# Side-chain swaps in a minibinder against an HxlR family regulator

The target is an HxlR family transcriptional regulator from Bacteroidota.

Target sequence: MNYVIKPSFRSGCSVSTSLDLLGDKWSLLIIRDIFLHRNTFSQFLKESPEGIATNILTDRLKKLRAFGVIDFIQKSADKKIKSFYLTQKGIDLYPVLYGFHNWSIKHVDYEKHEVVENTLKANEGKSDTEIIQSAQEEYMNYRKDEFGF

Starting binder sequence: PPPLSSEEAFDRIMSAGFDFLEEVEELRRRRRRGPRGVGERELAAEYAEAAELLRERRSARSAELLMDLMATLRRNAPEAFERLARRVRELLRQ

Every structure and binding outcome described here is computed rather than measured.

## Serine 15 to tyrosine, aspartate 68 to glutamate

In the starting design, which is the initial reference, binder Ser15 packs against target Lys82 and hydrogen-bonds to its backbone, while binder Asp68 hydrogen-bonds to target Thr54. For this variant, binding is expected to be weaker than the reference's. No reliable pose emerges. Tyrosine may be too large for serine's close approach to the backbone, although either swap could be responsible.

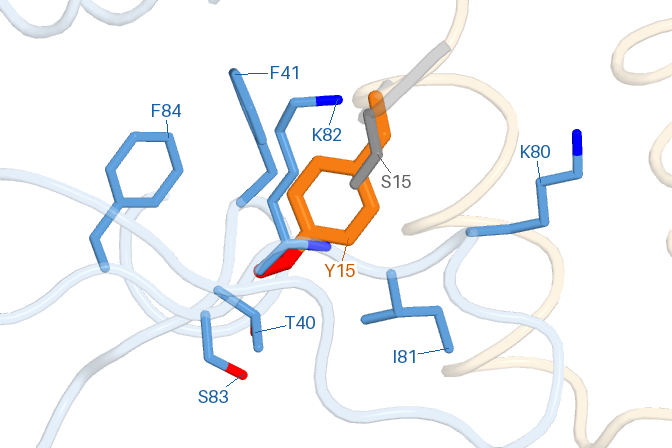
Serine 15 to tyrosine near target Ile81 and Lys82, with the old side chain gray, the new one orange and target residues blue. These views use one predicted model apiece and draw its polar contacts as dashes; the text follows the consensus of the predictions, so the two can differ.

## Phenylalanine 10 to tryptophan, glutamate 22 to glutamine

Binder Phe10 rests on target Phe41, Ser42 and Leu45, and binder Glu22 lies against target Lys62. The variant is predicted to bind the target less well. Its placement is uncertain. The larger ring may crowd its site, or neutralizing Glu22 may reduce attraction to the lysine.

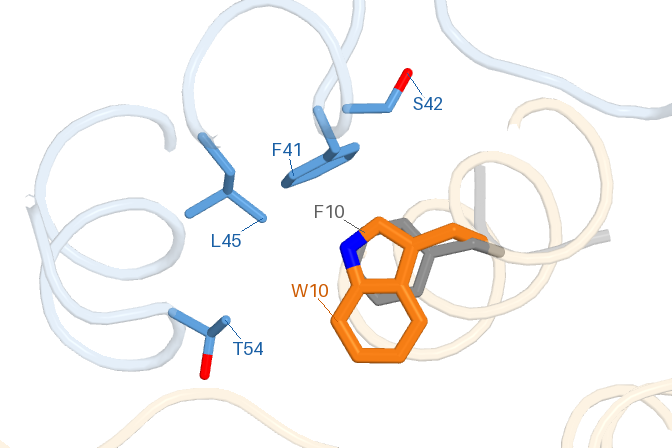
Phenylalanine 10 to tryptophan beside target Phe41, Ser42 and Leu45.

## Aspartate 11 to serine

Binder Asp11 hydrogen-bonds to target Thr40 and to both the side chain and backbone of Ser42, and packs against Ser42 and Ile81. With serine here, the design becomes a weaker binder in the prediction. No dependable pose remains. A short, neutral hydroxyl probably cannot replace a carboxylate that accepts several hydrogen bonds at once.

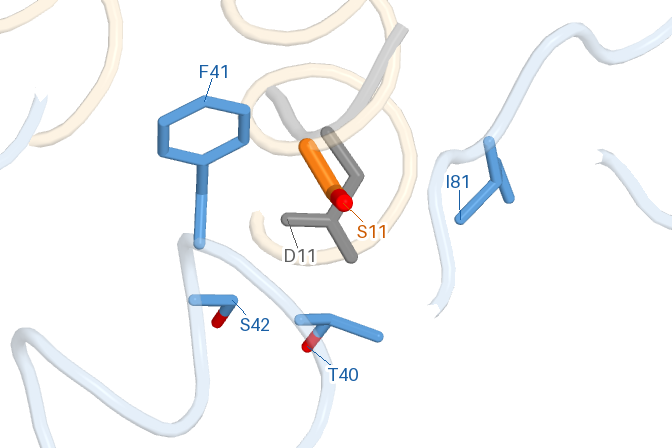
Aspartate 11 to serine beside target Thr40, Ser42 and Ile81.

## Phenylalanine 10 to isoleucine

This swap removes the binder ring that touches target Phe41, Ser42 and Leu45. Predicted binding is probably indistinguishable from the reference's, which is retained. Ile10 reaches only Ser42. Binder Leu4 and Glu8 lose target Lys79, while binder Glu7 gains target Ser42 and binder Arg12 gains target Lys80 and Ile81. These shifts may offset one another, and the ring appears dispensable.

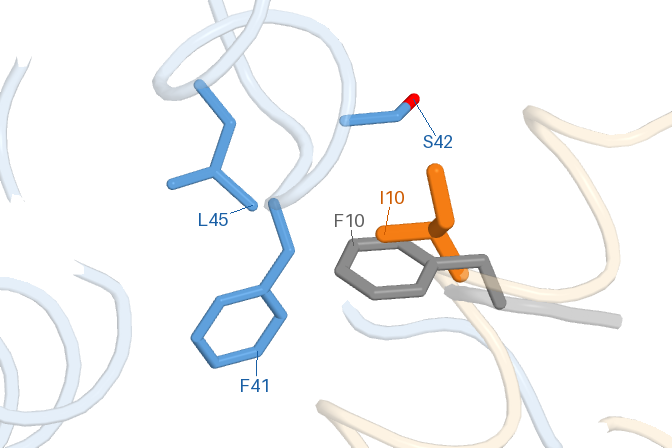
Phenylalanine 10 to isoleucine beside target Phe41, Ser42 and Leu45.

## Glutamate 7 to lysine, arginine 12 to tyrosine

Binder Glu7 forms a salt bridge with target Lys46, and binder Arg12 sits near the like charge of target Lys80. Once the binder acquires both swaps, the complex is computed to be less stable. The pose is unresolved. Placing lysine opposite Lys46 plausibly costs more than any relief from removing Arg12.

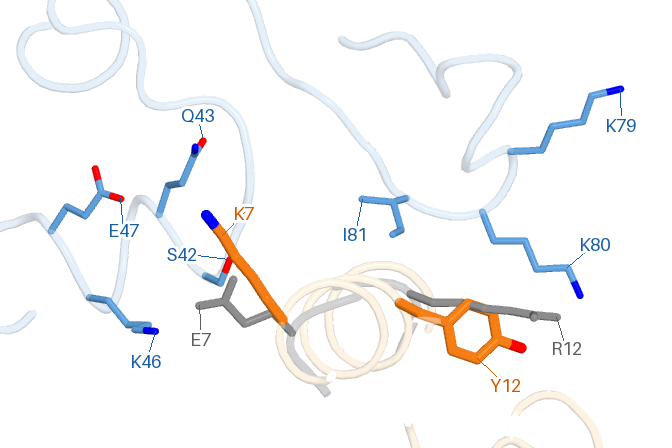
Glutamate 7 to lysine and arginine 12 to tyrosine near target Lys46 and Lys80.

## Phenylalanine 18 to tyrosine

Binder Phe18 nestles among target Phe41, Leu61, Lys62, Phe72, Lys82 and Phe84. With tyrosine engineered in, the target is predicted to find an essentially unchanged partner, and the reference stays. Tyr18 keeps the same neighbors, while binder Glu7 and Arg29 pick up target Ser42 and Ile5, respectively. The ring seems to do the work, with the hydroxyl merely tolerated.

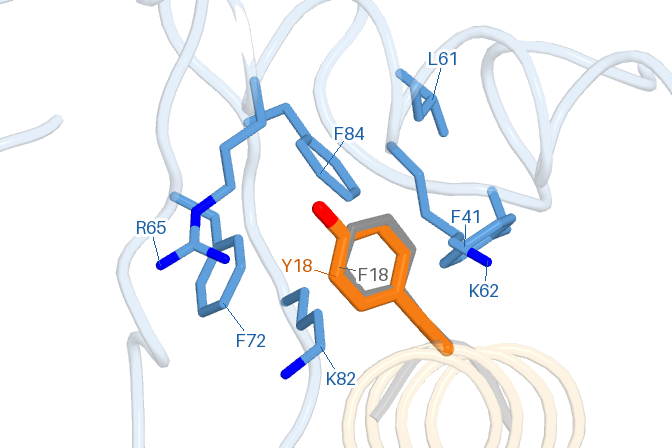
Phenylalanine 18 to tyrosine among target Phe41, Leu61, Phe72 and Phe84.

## Aspartate 11 to histidine, arginine 75 to serine

Binder Asp11 holds the hydrogen bonds to target Thr40 and Ser42, whereas binder Arg75 only grazes target Asn55. We would expect this variant to bind more weakly than the reference. It cannot be placed with confidence. Losing Asp11 is the likelier cause, given the result with serine alone.

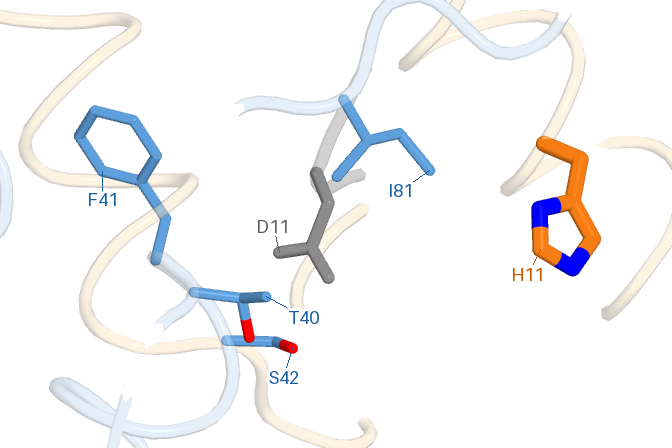
Aspartate 11 to histidine near target Thr40 and Ser42, with the variant overlaid on the reference's pose.

## Phenylalanine 10 to serine, aspartate 19 to asparagine, glutamate 22 to tyrosine, glutamate 46 to tyrosine

Binder Phe10 covers target Phe41, Ser42 and Leu45. Binder Asp19 and Glu46 form salt bridges with target Lys82 and Lys80, respectively, and binder Glu22 touches target Lys62. In the prediction, this variant binds less well. It has no well-defined pose. Removing three acids facing lysines, along with a hydrophobic side chain, offers several possible causes.

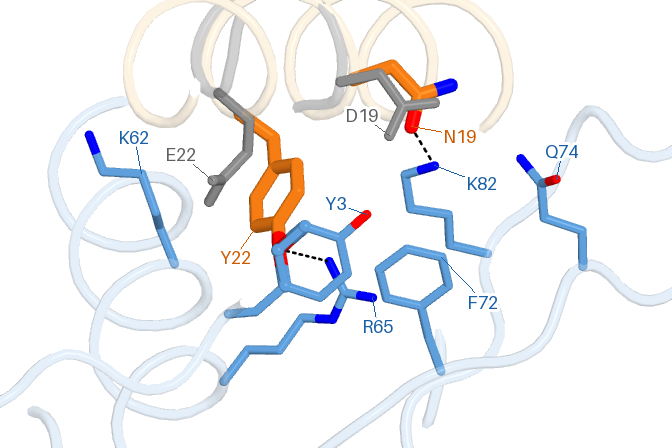
Aspartate 19 to asparagine and glutamate 22 to tyrosine near target Lys62, Arg65 and Lys82.

## Glutamate 8 to tyrosine, arginine 12 to glutamine, serine 15 to alanine, aspartate 68 to glutamate

Binder Glu8 pairs with target Lys79 and touches Ile81, and binder Arg12 lies near target Lys80. Binder Ser15 and Asp68 hydrogen-bond to the target's Lys82 backbone and Thr54, respectively. Together the swaps yield a weaker predicted binder. No pose is convincing. Tyrosine cannot make Glu8's salt bridge, nor alanine Ser15's hydrogen bond, and both losses may contribute.

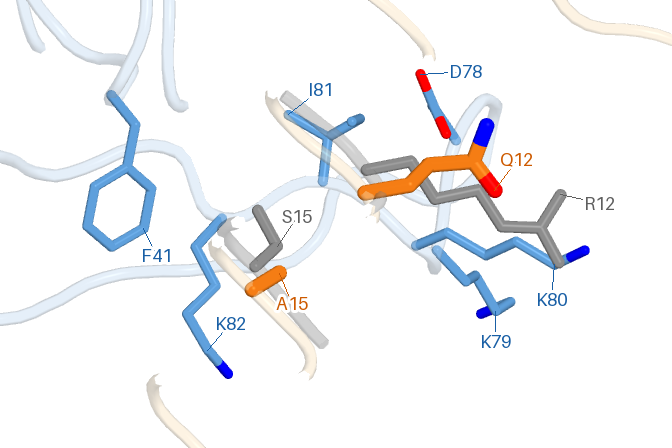
Arginine 12 to glutamine and serine 15 to alanine near target Lys80, Ile81 and Lys82.

## Serine 15 to asparagine, glutamate 25 to arginine

Binder Ser15 engages the backbone of target Lys82, and binder Glu25 forms a salt bridge with target Lys62. The modelled complex is probably looser than the reference's. Its geometry is uncertain. Arginine could repel Lys62, and asparagine may fit serine's site poorly, but the effects cannot be separated.

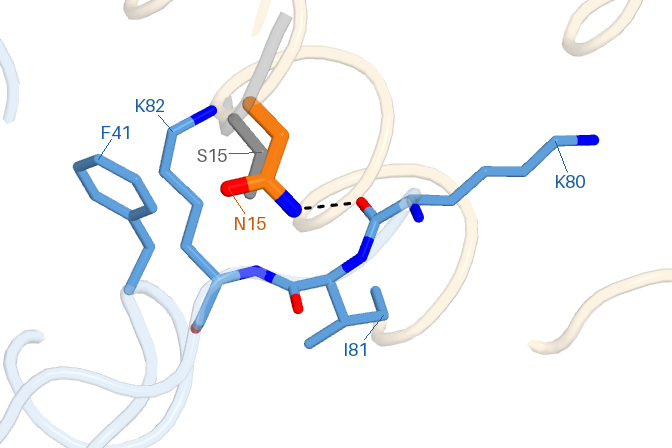
Serine 15 to asparagine beside target Ile81 and Lys82.

## Arginine 31 to glycine, serine 62 to aspartate

Neither binder Arg31, in a loop, nor binder Ser62, in the third helix, touches the target consistently. With both swaps, the complex is predicted to be far more stable, and this variant becomes the reference.

Asp62 forms a salt bridge with target Lys46, while Gly31 makes no steady contact. Binder Arg61 gains a hydrogen bond to the target's Leu45 backbone and binder Leu65 packs against target Lys46, although binder Phe18 loses target Phe72. The new charge pair plausibly anchors the third helix, but a contribution from the more flexible loop cannot be excluded.

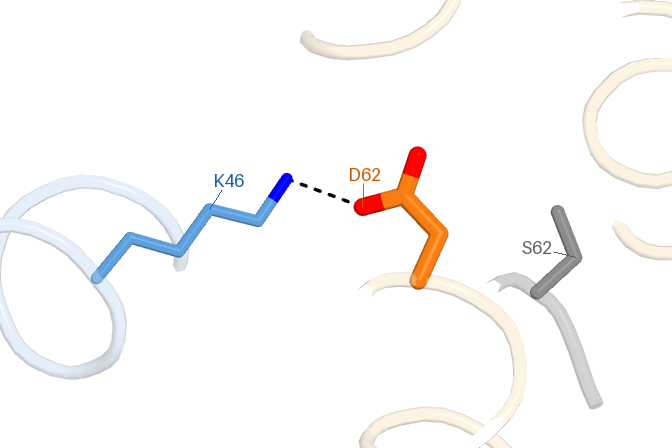
Serine 62 to aspartate beside target Lys46.

## Glycine 17 to alanine, leucine 21 to isoleucine, valine 24 to alanine, glutamate 25 to aspartate

All four positions lie in the binder's first helix. In the current reference, Leu21 brushes target Thr58 and Lys62, and the others have no persistent target contact. The target is predicted to find this variant a far tighter partner, and all four swaps are carried forward.

Ile21 packs against target Lys62 and Asp25 forms a salt bridge with it, while binder Glu22 gains one with target Arg65. The alanines make no steady contact, but favor helix more than glycine or valine do. Better charge pairing and a firmer helix may both contribute.

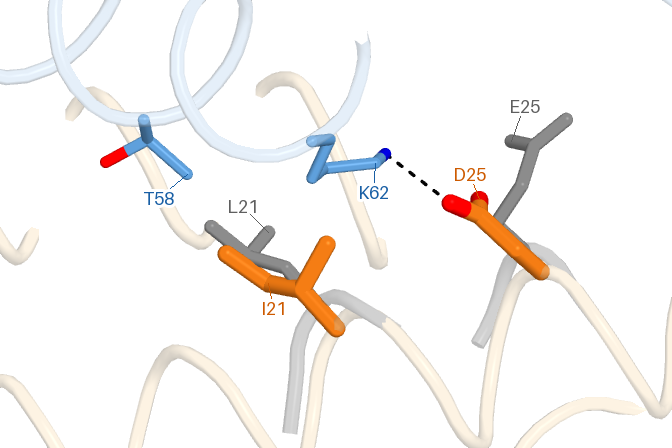
Leucine 21 to isoleucine and glutamate 25 to aspartate beside target Thr58 and Lys62.

## Arginine 12 to leucine, isoleucine 21 to proline, leucine 65 to methionine, aspartate 68 to phenylalanine

Binder Arg12 touches target Ile81 near Lys80, and binder Ile21 rests on target Lys62. Binder Leu65 packs against target Leu45 and Lys46, while binder Asp68 skims target Thr54. Binding is expected to be far weaker than the reference's. No credible pose is obtained. Proline, which disrupts helical hydrogen bonding, is a natural suspect, though its effect is not isolated.

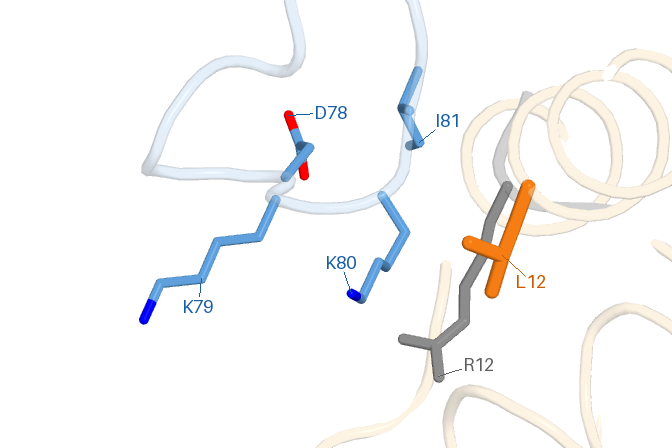
Arginine 12 to leucine near target Lys80 and Ile81.

## Methionine 14 to tryptophan, aspartate 68 to glutamate

Binder Met14 packs against target Phe41 and Thr54, and binder Asp68 lightly touches that threonine. The variant is computed to bind less well. Trp14 keeps both neighbors and adds target Leu45, while Glu68 packs against Thr54 and makes a backbone hydrogen bond to it. Binder Asp11 and Thr72 gain contacts with target Thr40 and Thr54, respectively, and binder Glu7 loses target Ser42. These mostly added contacts do not explain the decline.

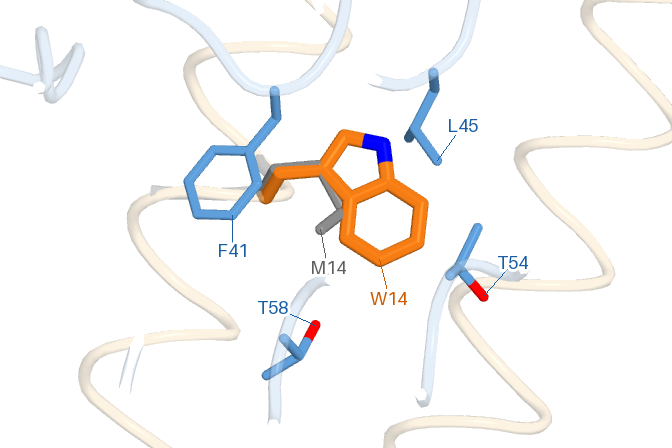
Methionine 14 to tryptophan among target Phe41, Leu45 and Thr54.

## Leucine 65 to tyrosine

Binder Leu65 lies against target Leu45 and Lys46. Tyrosine here makes a far weaker predicted binder. Tyr65 retains both contacts and hydrogen-bonds to the Leu45 backbone, but binder Arg61 loses its own bond to that backbone. The bulkier ring may displace a better-placed partner, though this exchange alone hardly explains so large a drop.

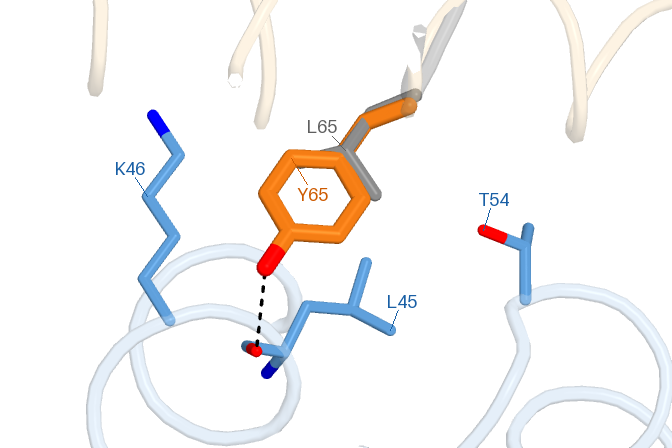
Leucine 65 to tyrosine near target Leu45, Lys46 and Thr54.

## Threonine 72 to tryptophan

Binder Thr72 hydrogen-bonds to the backbone of target Asn55 and packs against Asn55 and Thr58. The modelled variant is probably tighter than the reference, and replaces it. Trp72 packs only against Asn55. Elsewhere, binder Glu7 trades packing for a hydrogen bond with target Ser42, and binder Phe10 and Phe18 regain target Phe41 and Phe72, respectively. The broad ring may reseat the binder to the benefit of its first helix.

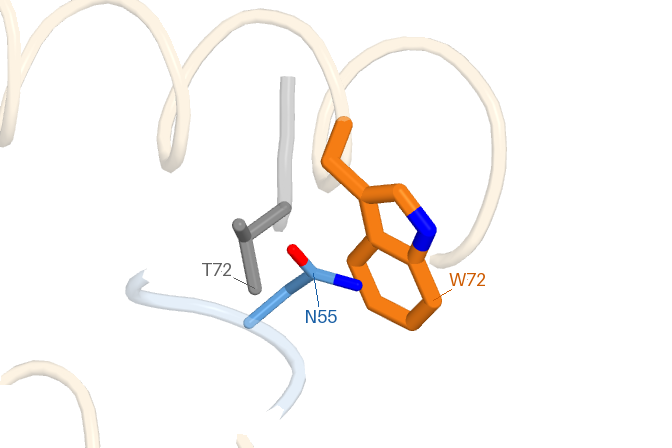
Threonine 72 to tryptophan beside target Asn55, with the earlier binder overlaid on the variant's pose.

## Phenylalanine 10 to leucine

In this reference, binder Phe10 contacts target Phe41, Ser42 and Leu45. With leucine, the complex is predicted to be about as stable as before, and the swap is not kept. Like isoleucine, Leu10 reaches only Ser42. Binder Glu7 loses its bonds to target Ser42 and Lys46, instead packing against Ser42, and binder Leu4 loses target Lys79. Binder Arg12 may compensate by pairing with target Asp78 and touching Ile81.

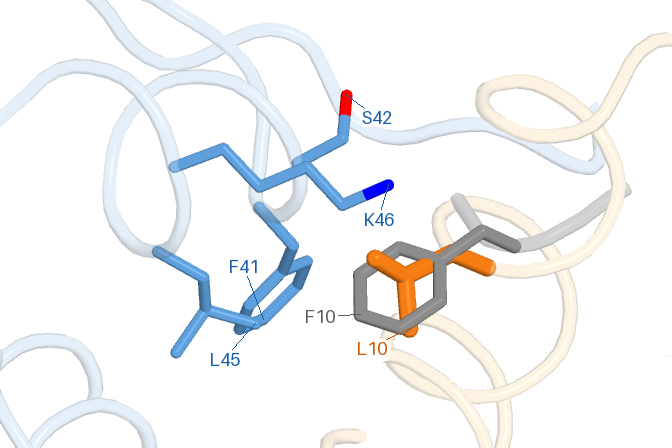
Phenylalanine 10 to leucine near target Phe41, Ser42 and Leu45.

## The resulting design

The best design is the threonine 72 to tryptophan variant, which also carries Ala17, Ile21, Ala24, Asp25, Gly31 and Asp62. It is predicted to bind far better than the starting design, with a confidently modelled interface.

Final binder sequence: PPPLSSEEAFDRIMSAAFDFIEEADELRRRGRRGPRGVGERELAAEYAEAAELLRERRSARDAELLMDLMAWLRRNAPEAFERLARRVRELLRQ

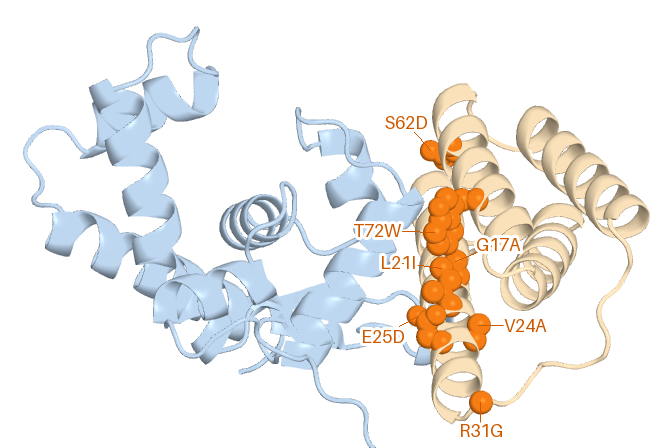
The final complex, with the target pale blue, the binder pale orange and side chains that differ from the start as orange spheres.

## What the predictions favor

The predictions favor a hydrophobic helix face bordered by acids. Binder Phe18, or a tyrosine there, occupies the site formed by target Phe41, Leu61, Phe72 and Phe84. Binder Met14 and Phe10 extend the packing over target Phe41, and position 10 also accepts leucine or isoleucine. Binder Asp11, bonded to target Thr40 and Ser42, is best preserved. Keeping binder Ser15 against the target's Lys82 backbone also seems prudent, although it was never swapped alone.

The target's lysines suit carboxylates: binder Glu7 and Asp62 at Lys46, Glu8 at Lys79, Asp19 at Lys82, and Asp25 at Lys62, where Ile21 also packs. On the binder's third helix, the models favor Leu65 and Trp72, which in the final pose join Leu69 against target Thr54 and Asn55.

The clearest swaps to avoid are aspartate 11 to serine and leucine 65 to tyrosine. Combined swaps also argue against positive charges facing the target's lysines, proline within the first helix, and tryptophan at binder position 10 or 14. Added contacts alone do not ensure stronger predicted binding.